Reshaping a minibinder against lactoylglutathione lyase

A methionine on a helix of bacterial lactoylglutathione lyase gave this binding site its character. Its flexible, greasy side chain formed a nonpolar patch with nearby leucine, valine and proline residues, bordered by charged groups. The starting design, a minibinder of 63 residues, met that patch with its second helix.

Target sequence: MEISHLDHLVITVKDIPTTINFYQNVLGMSVVEFGAGRFALAFGQQKINLHQRGQEFEPKAESVQVGSSDLCFITKTRLMDVVTHIEQQGVAIIEGPIERTGAMGKIVSIYIRDPDGNLIELSNYLHHGKDSRDGNNEPSK

Starting binder sequence: NEASETLHAKARAFAAGDDDNVELWIMQAEYFLYRGLLKTREDRRLARRLLRALKREEREQQQ

Predicted structure:
């Protein structure tokens, strides 16, 4: 048994149009409509499916709650350009730039909140000098 | 203030040869200047000088 990647997640939101507007304009995600009036936010090879609070599709998470998500997104946009964009959109940066540990290595992150209060971390991977462990026992770092 | 203390600590660490976190320090120093968190002309000058040295070190580490 081997999982290769996360395909999608679901969040429940107070107001789908408000969430779509935020994720499109602030985070540059695309909206996708599927089925009969279902919406998702697409980015990279993943999506976030949206449930309207009180009208969640079944099956659903056992303890659905608005604003309960804590998500980290990696971007190739340089973090200071992200900062400039976020402020131009009128969105507050609540923490960072600060070092964190990402899945593939160290990252530098800023934090914002979406309209439901979900925590959104926006990050660049930090690029350290290459280690030559395969052919050299003397890393220069 | 807190940004000024952080700036001076990093300047001292870099002058002492600590170059493990150059990319992070570049981002933090740029943020301090962008947000106007450095209240004195002297601190802003130090930040710009530190940024130039950090960016030079970053290029050398990537060669």
């Amino acid at each position: 048994m081997e999982i290769s990647h996360l395909d999608h997640l679901v969040i429940t939101v107070k107001d789908i149009p408000t969430t779509i507007n935020f994720y499109q304009n602030v985070l540059g995600m695309s909206v996708v409509e599927f089925g009969a009036g279902r919406f998702a936010l697409a980015f990279g090879q993943q999506k976030i499916n949206l449930h309207q609070r009180g009208q969640e599709f079944e099956p659903k998470a056992e303890s659905v709650q608005v604003g309960s998500s804590d998500l980290c997104f990696i971007t190739k946009t340089r973090l200071m350009d992200v900062v400039t964009h976020i402020e131009q959109q009128g969105v507050a940066i609540i923490e960072g730039p600060i070092e964190r540990t990402g899945a593939m290595g160290k990252i530098v992150s800023i934090y914002i909140r979406d309209p439901d209060g979900n925590l959104i971390e926006l990050s660049n991977y930090l690029h350290h000098g290459k280690d030559s462990r395969d052919g050299n026992n003397e890393p220069s770092k | 203030n807190e940004a000024s203390e952080t700036l001076h600590a990093k300047a001292r660490a870099f002058a002492a040869g600590d170059d493990d976190n150059v990319e992070l320090w570049i981002m933090q120093a740029e943020y301090f200047l962008y947000r106007g968190l450095l209240k004195t002309r002297e601190d802003r000058r130090l930040a710009r000088r530190l940024l130039r040295a950090l960016k030079r070190e970053e290029r050398e580490q990537q060669q």

All the structures and binding effects described here were computed, and none was measured. Each mutant was made from the best design up to that point, called the parent, and compared with it.

After Tyr34→Leu in its second helix, the binder was predicted to bind about as before. The tyrosine had rested against the target's Met80, Val83 and Glu87 and formed a hydrogen bond to Glu87, whereas leucine touched only Val83. That hydrogen bond was apparently dispensable, at least with a fairly large nonpolar side chain in the tyrosine's place. The parent was kept.

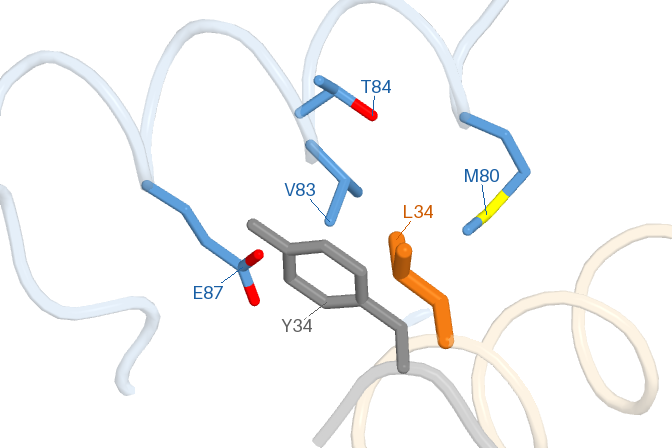
Tyr34→Leu, with the old side chain in gray, the new one in orange, and the target's Met80, Val83, Thr84 and Glu87 in blue. These views use one predicted model apiece and draw its polar contacts as dashes; the text follows the consensus of the predictions, so the two can differ.

The Met27→Gln mutant, changed in the same helix, was predicted to bind the target worse. Methionine had lain against the target's Leu79 and Val108, and with glutamine the binder could not be placed reliably. Glutamine is similar in length but ends in a polar amide, which probably suited those nonpolar neighbors poorly.

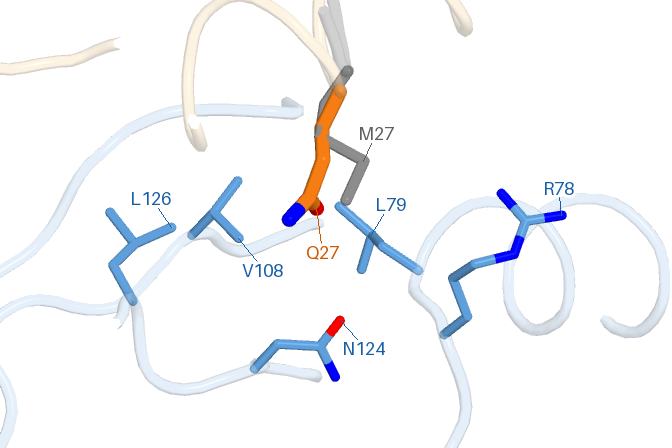
Met27→Gln beside the target's Arg78, Leu79, Val108 and Leu126.

When Glu23→Ser was introduced, the computed verdict was impaired binding. This glutamate, early in the second helix, had leaned on the target's Leu126 and made a hydrogen bond to the backbone of His127. The mutant gave no trustworthy pose, but serine may simply have been too short to reach that target loop.

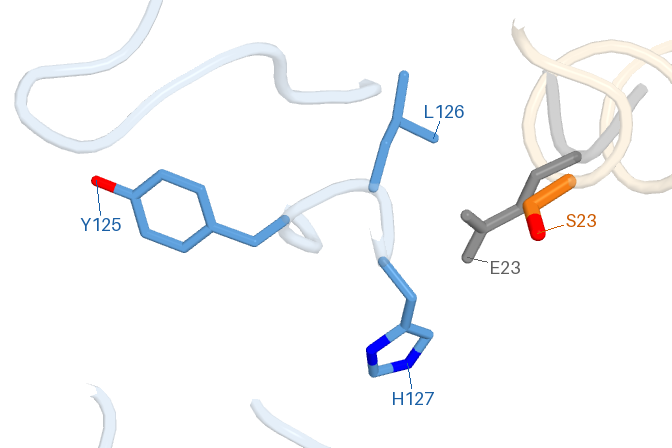
Glu23→Ser next to the target's Tyr125, Leu126 and His127.

Under Arg35→Met, at the far end of the second helix, the modelled interface became stronger. Arginine had formed a salt bridge with the target's Glu87. Methionine instead lay against that glutamate, and the binder's Tyr34 lost its hydrogen bond to it. Salt bridges near solvent often contribute little because water competes for both charges, which could explain why plain packing did better. This mutant became the parent.

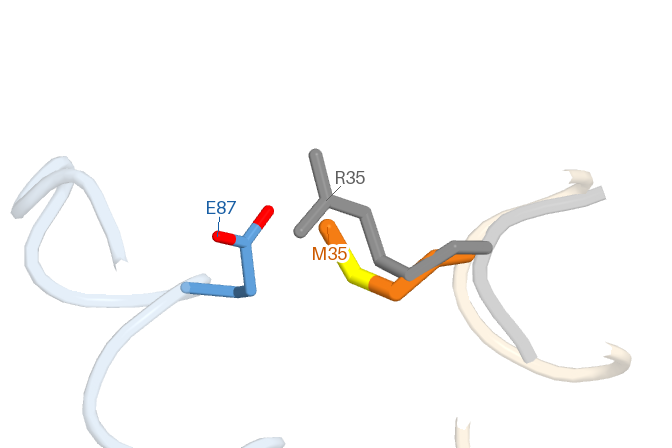
Arg35→Met with the target's Glu87.

Modelling estimated that Tyr31→Phe and Tyr34→Arg together diminished binding sharply. In the parent, Tyr31 of the second helix sat among the target's Met80, Val83, Ile93 and Pro97, while Tyr34 covered Met80, Val83, Thr84 and Glu87. The mutant had no dependable placement. One replacement removed a hydroxyl and the other put a charge beside a nonpolar patch, and either or both could have done the damage.

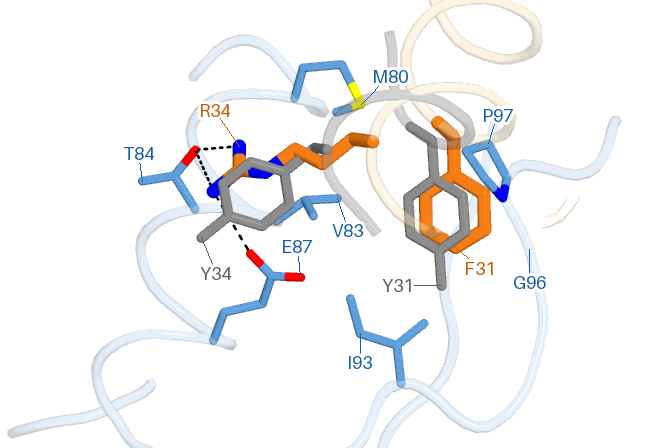
Tyr31→Phe and Tyr34→Arg among the target's Met80, Val83, Glu87, Ile93 and Pro97.

After Met27→Ile, the binder was expected to bind more tightly. Isoleucine kept the contacts with the target's Leu79 and Val108 and added Pro97. It is nonpolar like methionine, but branched and less flexible, so it plausibly filled the space better while giving up less freedom of movement. Ile27 was carried forward alongside Met35.

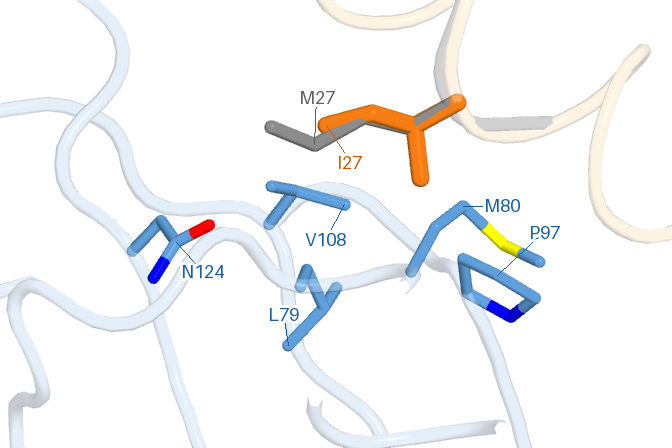
Met27→Ile surrounded by the target's Leu79, Met80, Pro97 and Val108.

As for Leu24→Val in the second helix, the mutant was predicted to bind about the same. Valine reached the target's Glu99, Val108 and Leu126, just as leucine had, while the binder's Ile27 traded its contact with the target's Val108 for Met80. A slightly smaller nonpolar side chain seemed to be enough here, but it offered no advantage, and the parent kept leucine.

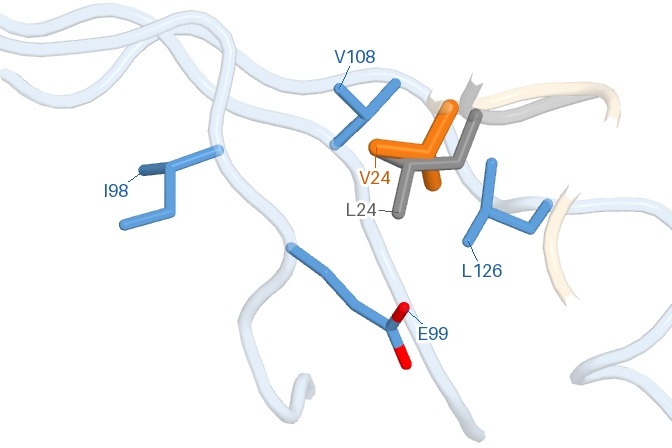
Leu24→Val near the target's Ile98, Glu99, Val108 and Leu126.

With Asn21→Lys introduced in the loop before the second helix, the computed verdict was essentially no change. Asparagine had only grazed the target's Glu99, and lysine formed a salt bridge with it. The cost of restraining a flexible lysine and stripping away some of its water may have cancelled the attraction. The replacement was not kept.

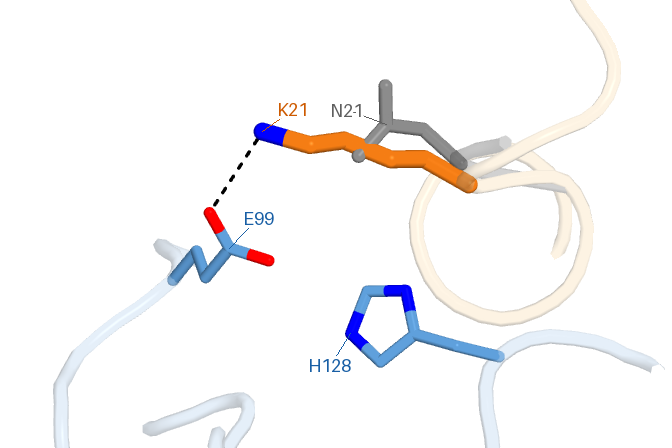
Asn21→Lys with the target's Glu99 and His128.

Under Asp20→Asn and Ile27→Arg, the predicted interface became far weaker. Asp20, in the binder's loop, had merely brushed the target's His128, whereas Ile27 had nestled against Leu79, Pro97 and Val108. No reliable pose emerged for the mutant. Forcing a long, charged arginine into that nonpolar spot was the likelier cause, although the replacements were not tested separately.

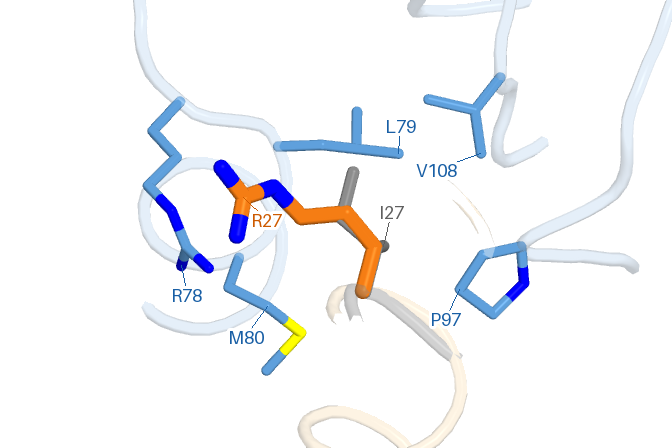
Ile27→Arg, with the mutant laid onto the parent's pose, among the target's Arg78, Leu79, Pro97 and Val108.

The calculations estimated that Tyr34→Lys combined with Glu42→Arg diminished binding. Lysine still lay along the target's Met80, Val83 and Thr84, and even made a hydrogen bond to Thr84, but it no longer touched Glu87. The binder's Ile27 also lost contact with the target's Leu79. Position 42, in the binder's third helix, had no lasting contact in either form. That pointed tentatively to lysine being a poor substitute for the broad ring.

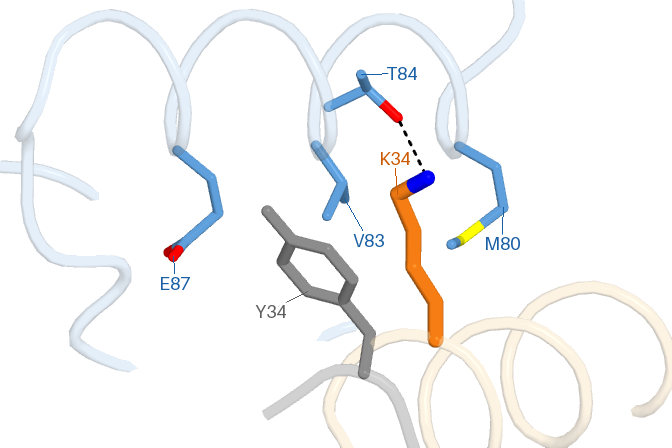
Tyr34→Lys beside the target's Met80, Val83, Thr84 and Glu87.

After Ile27→Thr, the binder was predicted to bind more loosely. Threonine held on to the target's Leu79 and Pro97 but lost Val108. It branches at the same carbon as isoleucine, yet it is smaller and carries a hydroxyl. Branching alone therefore seemed insufficient, and the position appeared to need nonpolar bulk, in keeping with the glutamine and arginine mutants.

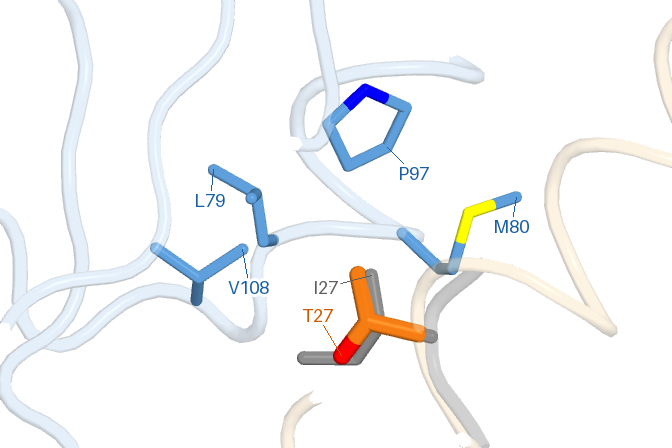
Ile27→Thr among the target's Leu79, Met80, Pro97 and Val108.

The His8→Arg mutant, changed in the first helix, was expected to bind the target about the same. Neither side chain made a persistent contact with the target, so the added positive charge had no obvious partner there. The parent stayed as it was.

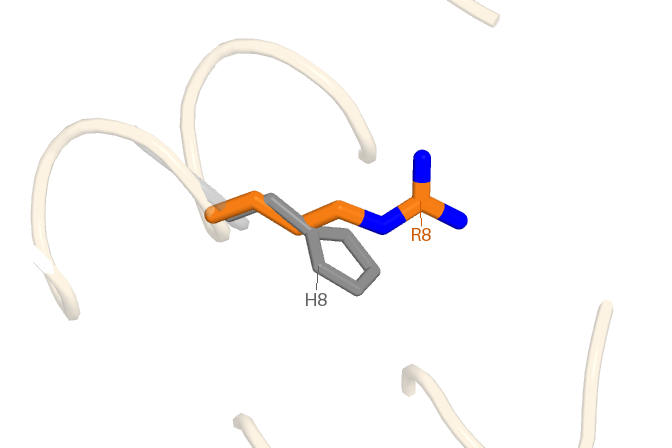
His8→Arg, with no target residue close enough to be drawn.

When Tyr31→Leu was introduced, the computed verdict was severe impairment. Leucine touched the target's Met80, Val83 and Pro97 as tyrosine had, and Leu79 as well, but the binder shifted. Its Ile27 came away from the target's Pro97, its Gln28 lost a hydrogen bond to that proline's backbone, and its Glu30 lost a salt bridge to the target's Arg78. New contacts from the binder's Asn21, Glu23 and Phe32 to the target's Lys106, His127 and Pro97, respectively, did not compensate. The tyrosine seemed to hold the helix where its neighbors could reach their partners.

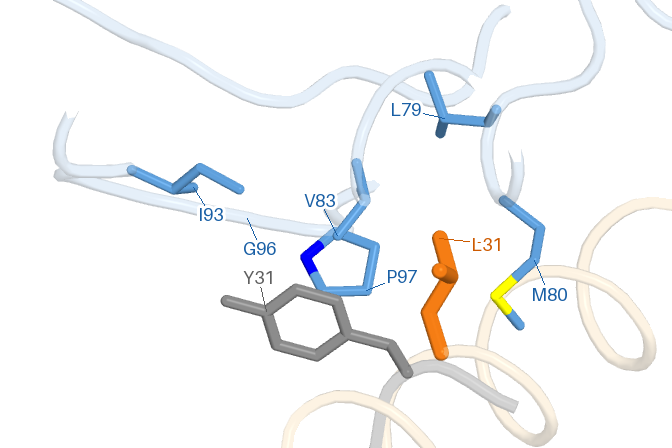
Tyr31→Leu with the target's Leu79, Met80, Val83, Ile93 and Pro97.

Under Asp19→Leu and Leu24→Tyr, the modelled interface became weaker. Position 19, in the binder's loop, had no stable contact before or after. Tyrosine kept leucine's contacts with the target's Glu99, Val108 and Leu126 and added Ile98, while the binder's Glu23 gained packing against the target's His127. These contacts did not explain the decline, and neither replacement could be singled out.

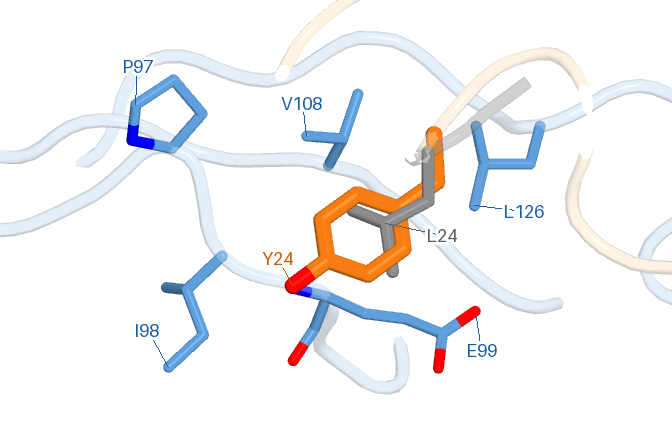
Leu24→Tyr near the target's Ile98, Glu99, Val108 and Leu126.

Modelling estimated that Thr6→Arg together with Gly36→Lys boosted binding. Position 6 lay in the binder's first helix and position 36 in the loop after its second, and neither engaged the target consistently before or after. The contacts thus offered no explanation. Added positive charge or an effect on the binder's own fold might have helped. Both replacements passed into the new parent.

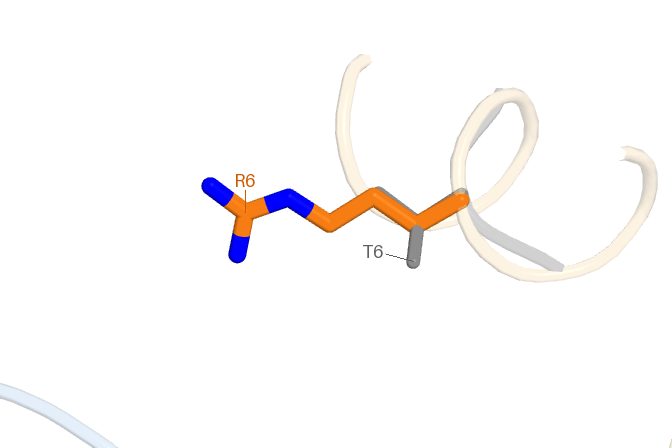
Thr6→Arg, with no target residue near enough to appear.

After Tyr34→Val and Lys36→Gly, the binder was expected to bind more loosely. Tyrosine had spanned the target's Met80, Val83, Thr84 and Glu87, while the short valine reached only Met80. Binder position 36 again made no regular contact. Lost coverage of the target helix was a plausible cause, but leucine had shed contacts at position 34 without penalty, and restoring glycine undid part of the previous change, so the blame could not be assigned.

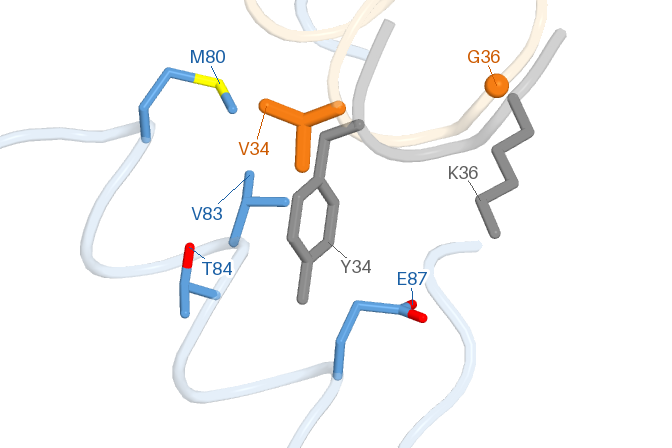
Tyr34→Val and Lys36→Gly with the target's Met80, Val83, Thr84 and Glu87.

The mutant carrying Leu24→Phe and Glu30→Tyr was predicted to bind the target far worse. Leucine had fitted against the target's Glu99 and Val108. The glutamate, midway along the second helix, had paired with the target's Arg78 and rested on Met80. The mutant could not be positioned with confidence. Tyrosine cannot replace that salt bridge, and the new rings may have crowded the interface, though their separate effects remained unknown.

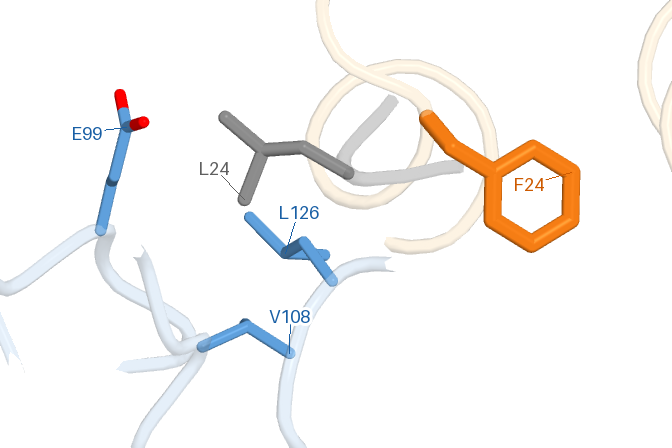
Leu24→Phe, with the mutant laid onto the parent's pose, beside the target's Glu99, Val108 and Leu126.

When Met35→Arg was introduced, the computed verdict was impaired binding. Arginine restored the salt bridge with the target's Glu87 in place of methionine's packing, and the binder's Tyr34 lost touch with the target's Thr84. This reversal agreed with the earlier result at position 35, and suggested that methionine helped partly by letting the neighboring tyrosine settle along the target helix.

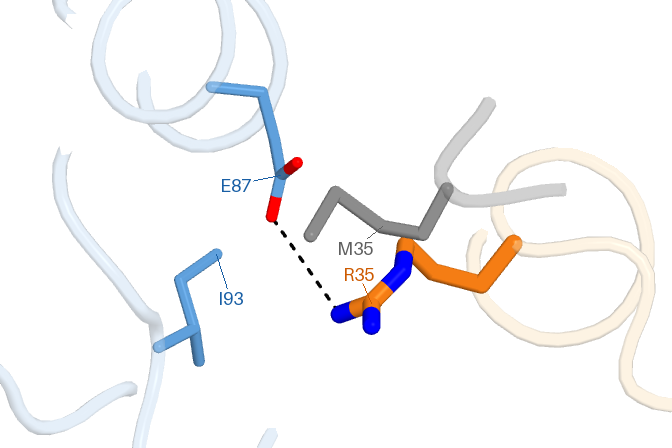
Met35→Arg next to the target's Glu87 and Ile93.

Under Glu23→Tyr and Leu24→His, the predicted interface became weaker. Glutamate had made hydrogen bonds to the target's His127, including its backbone. Tyrosine gave those up, lying against Val108, Asn124 and Leu126 and bonding to Asn124, while histidine kept the target's Val108 but lost Glu99. Elsewhere, the binder's Asn21 gained a hydrogen bond to Glu99 and its Ile27 touched the target's Arg78, but its Gln28 lost the bond to the target's Pro97 backbone. The new contacts seemed to be worth less than those they displaced, with neither replacement isolated as the cause.

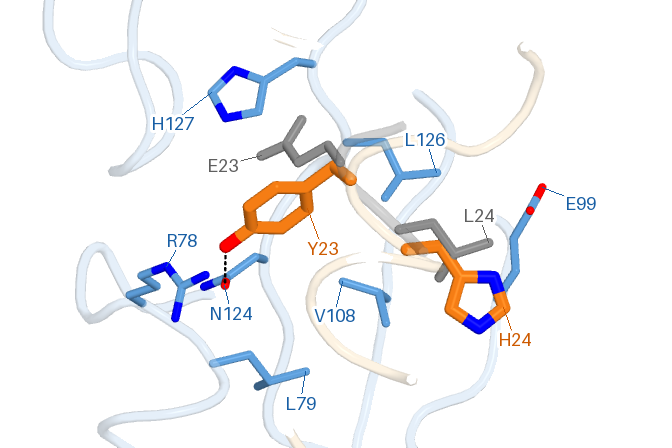
Glu23→Tyr and Leu24→His among the target's Glu99, Val108, Asn124, Leu126 and His127.

The best design overall carried Thr6→Arg, Met27→Ile, Arg35→Met and Gly36→Lys. It was predicted to bind far better than the starting design, and its interface was modelled with confidence.

Final binder sequence: NEASERLHAKARAFAAGDDDNVELWIIQAEYFLYMKLLKTREDRRLARRLLRALKREEREQQQ

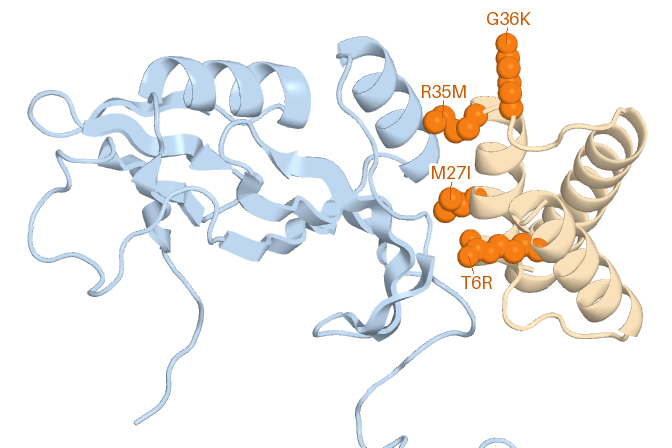
The whole final complex, with the target in pale blue, the binder in pale orange, and the side chains that differ from the start as orange spheres.

The predictions favored a binder that laid one helix across the target's nonpolar patch of Leu79, Met80, Val83, Pro97 and Val108. At the center, binder position 27 did best with isoleucine and position 31 with tyrosine. On either side, position 24 suited a modest nonpolar side chain such as leucine or valine, position 34 suited tyrosine and tolerated leucine, and position 35 preferred methionine to arginine. Around that core, the best design retained polar links from its Glu23 to the target's His127, from its Gln28 to the backbone of Pro97, and from its Glu30 to Arg78. Away from the interface, the binder's Arg6 and Lys36 were favored as a pair, for reasons that stayed unclear.

The same predictions argued against polar or charged side chains at binder position 27, leucine at 31 and serine at 23. Less certainly, because the evidence came from double mutants, they also argued against rings at 23, 24 or 30, phenylalanine at 31, and small or positively charged residues at 34. Extra salt bridges to the target's Glu87 or Glu99 brought no predicted gain, so well-fitted nonpolar packing looked like the better place to start.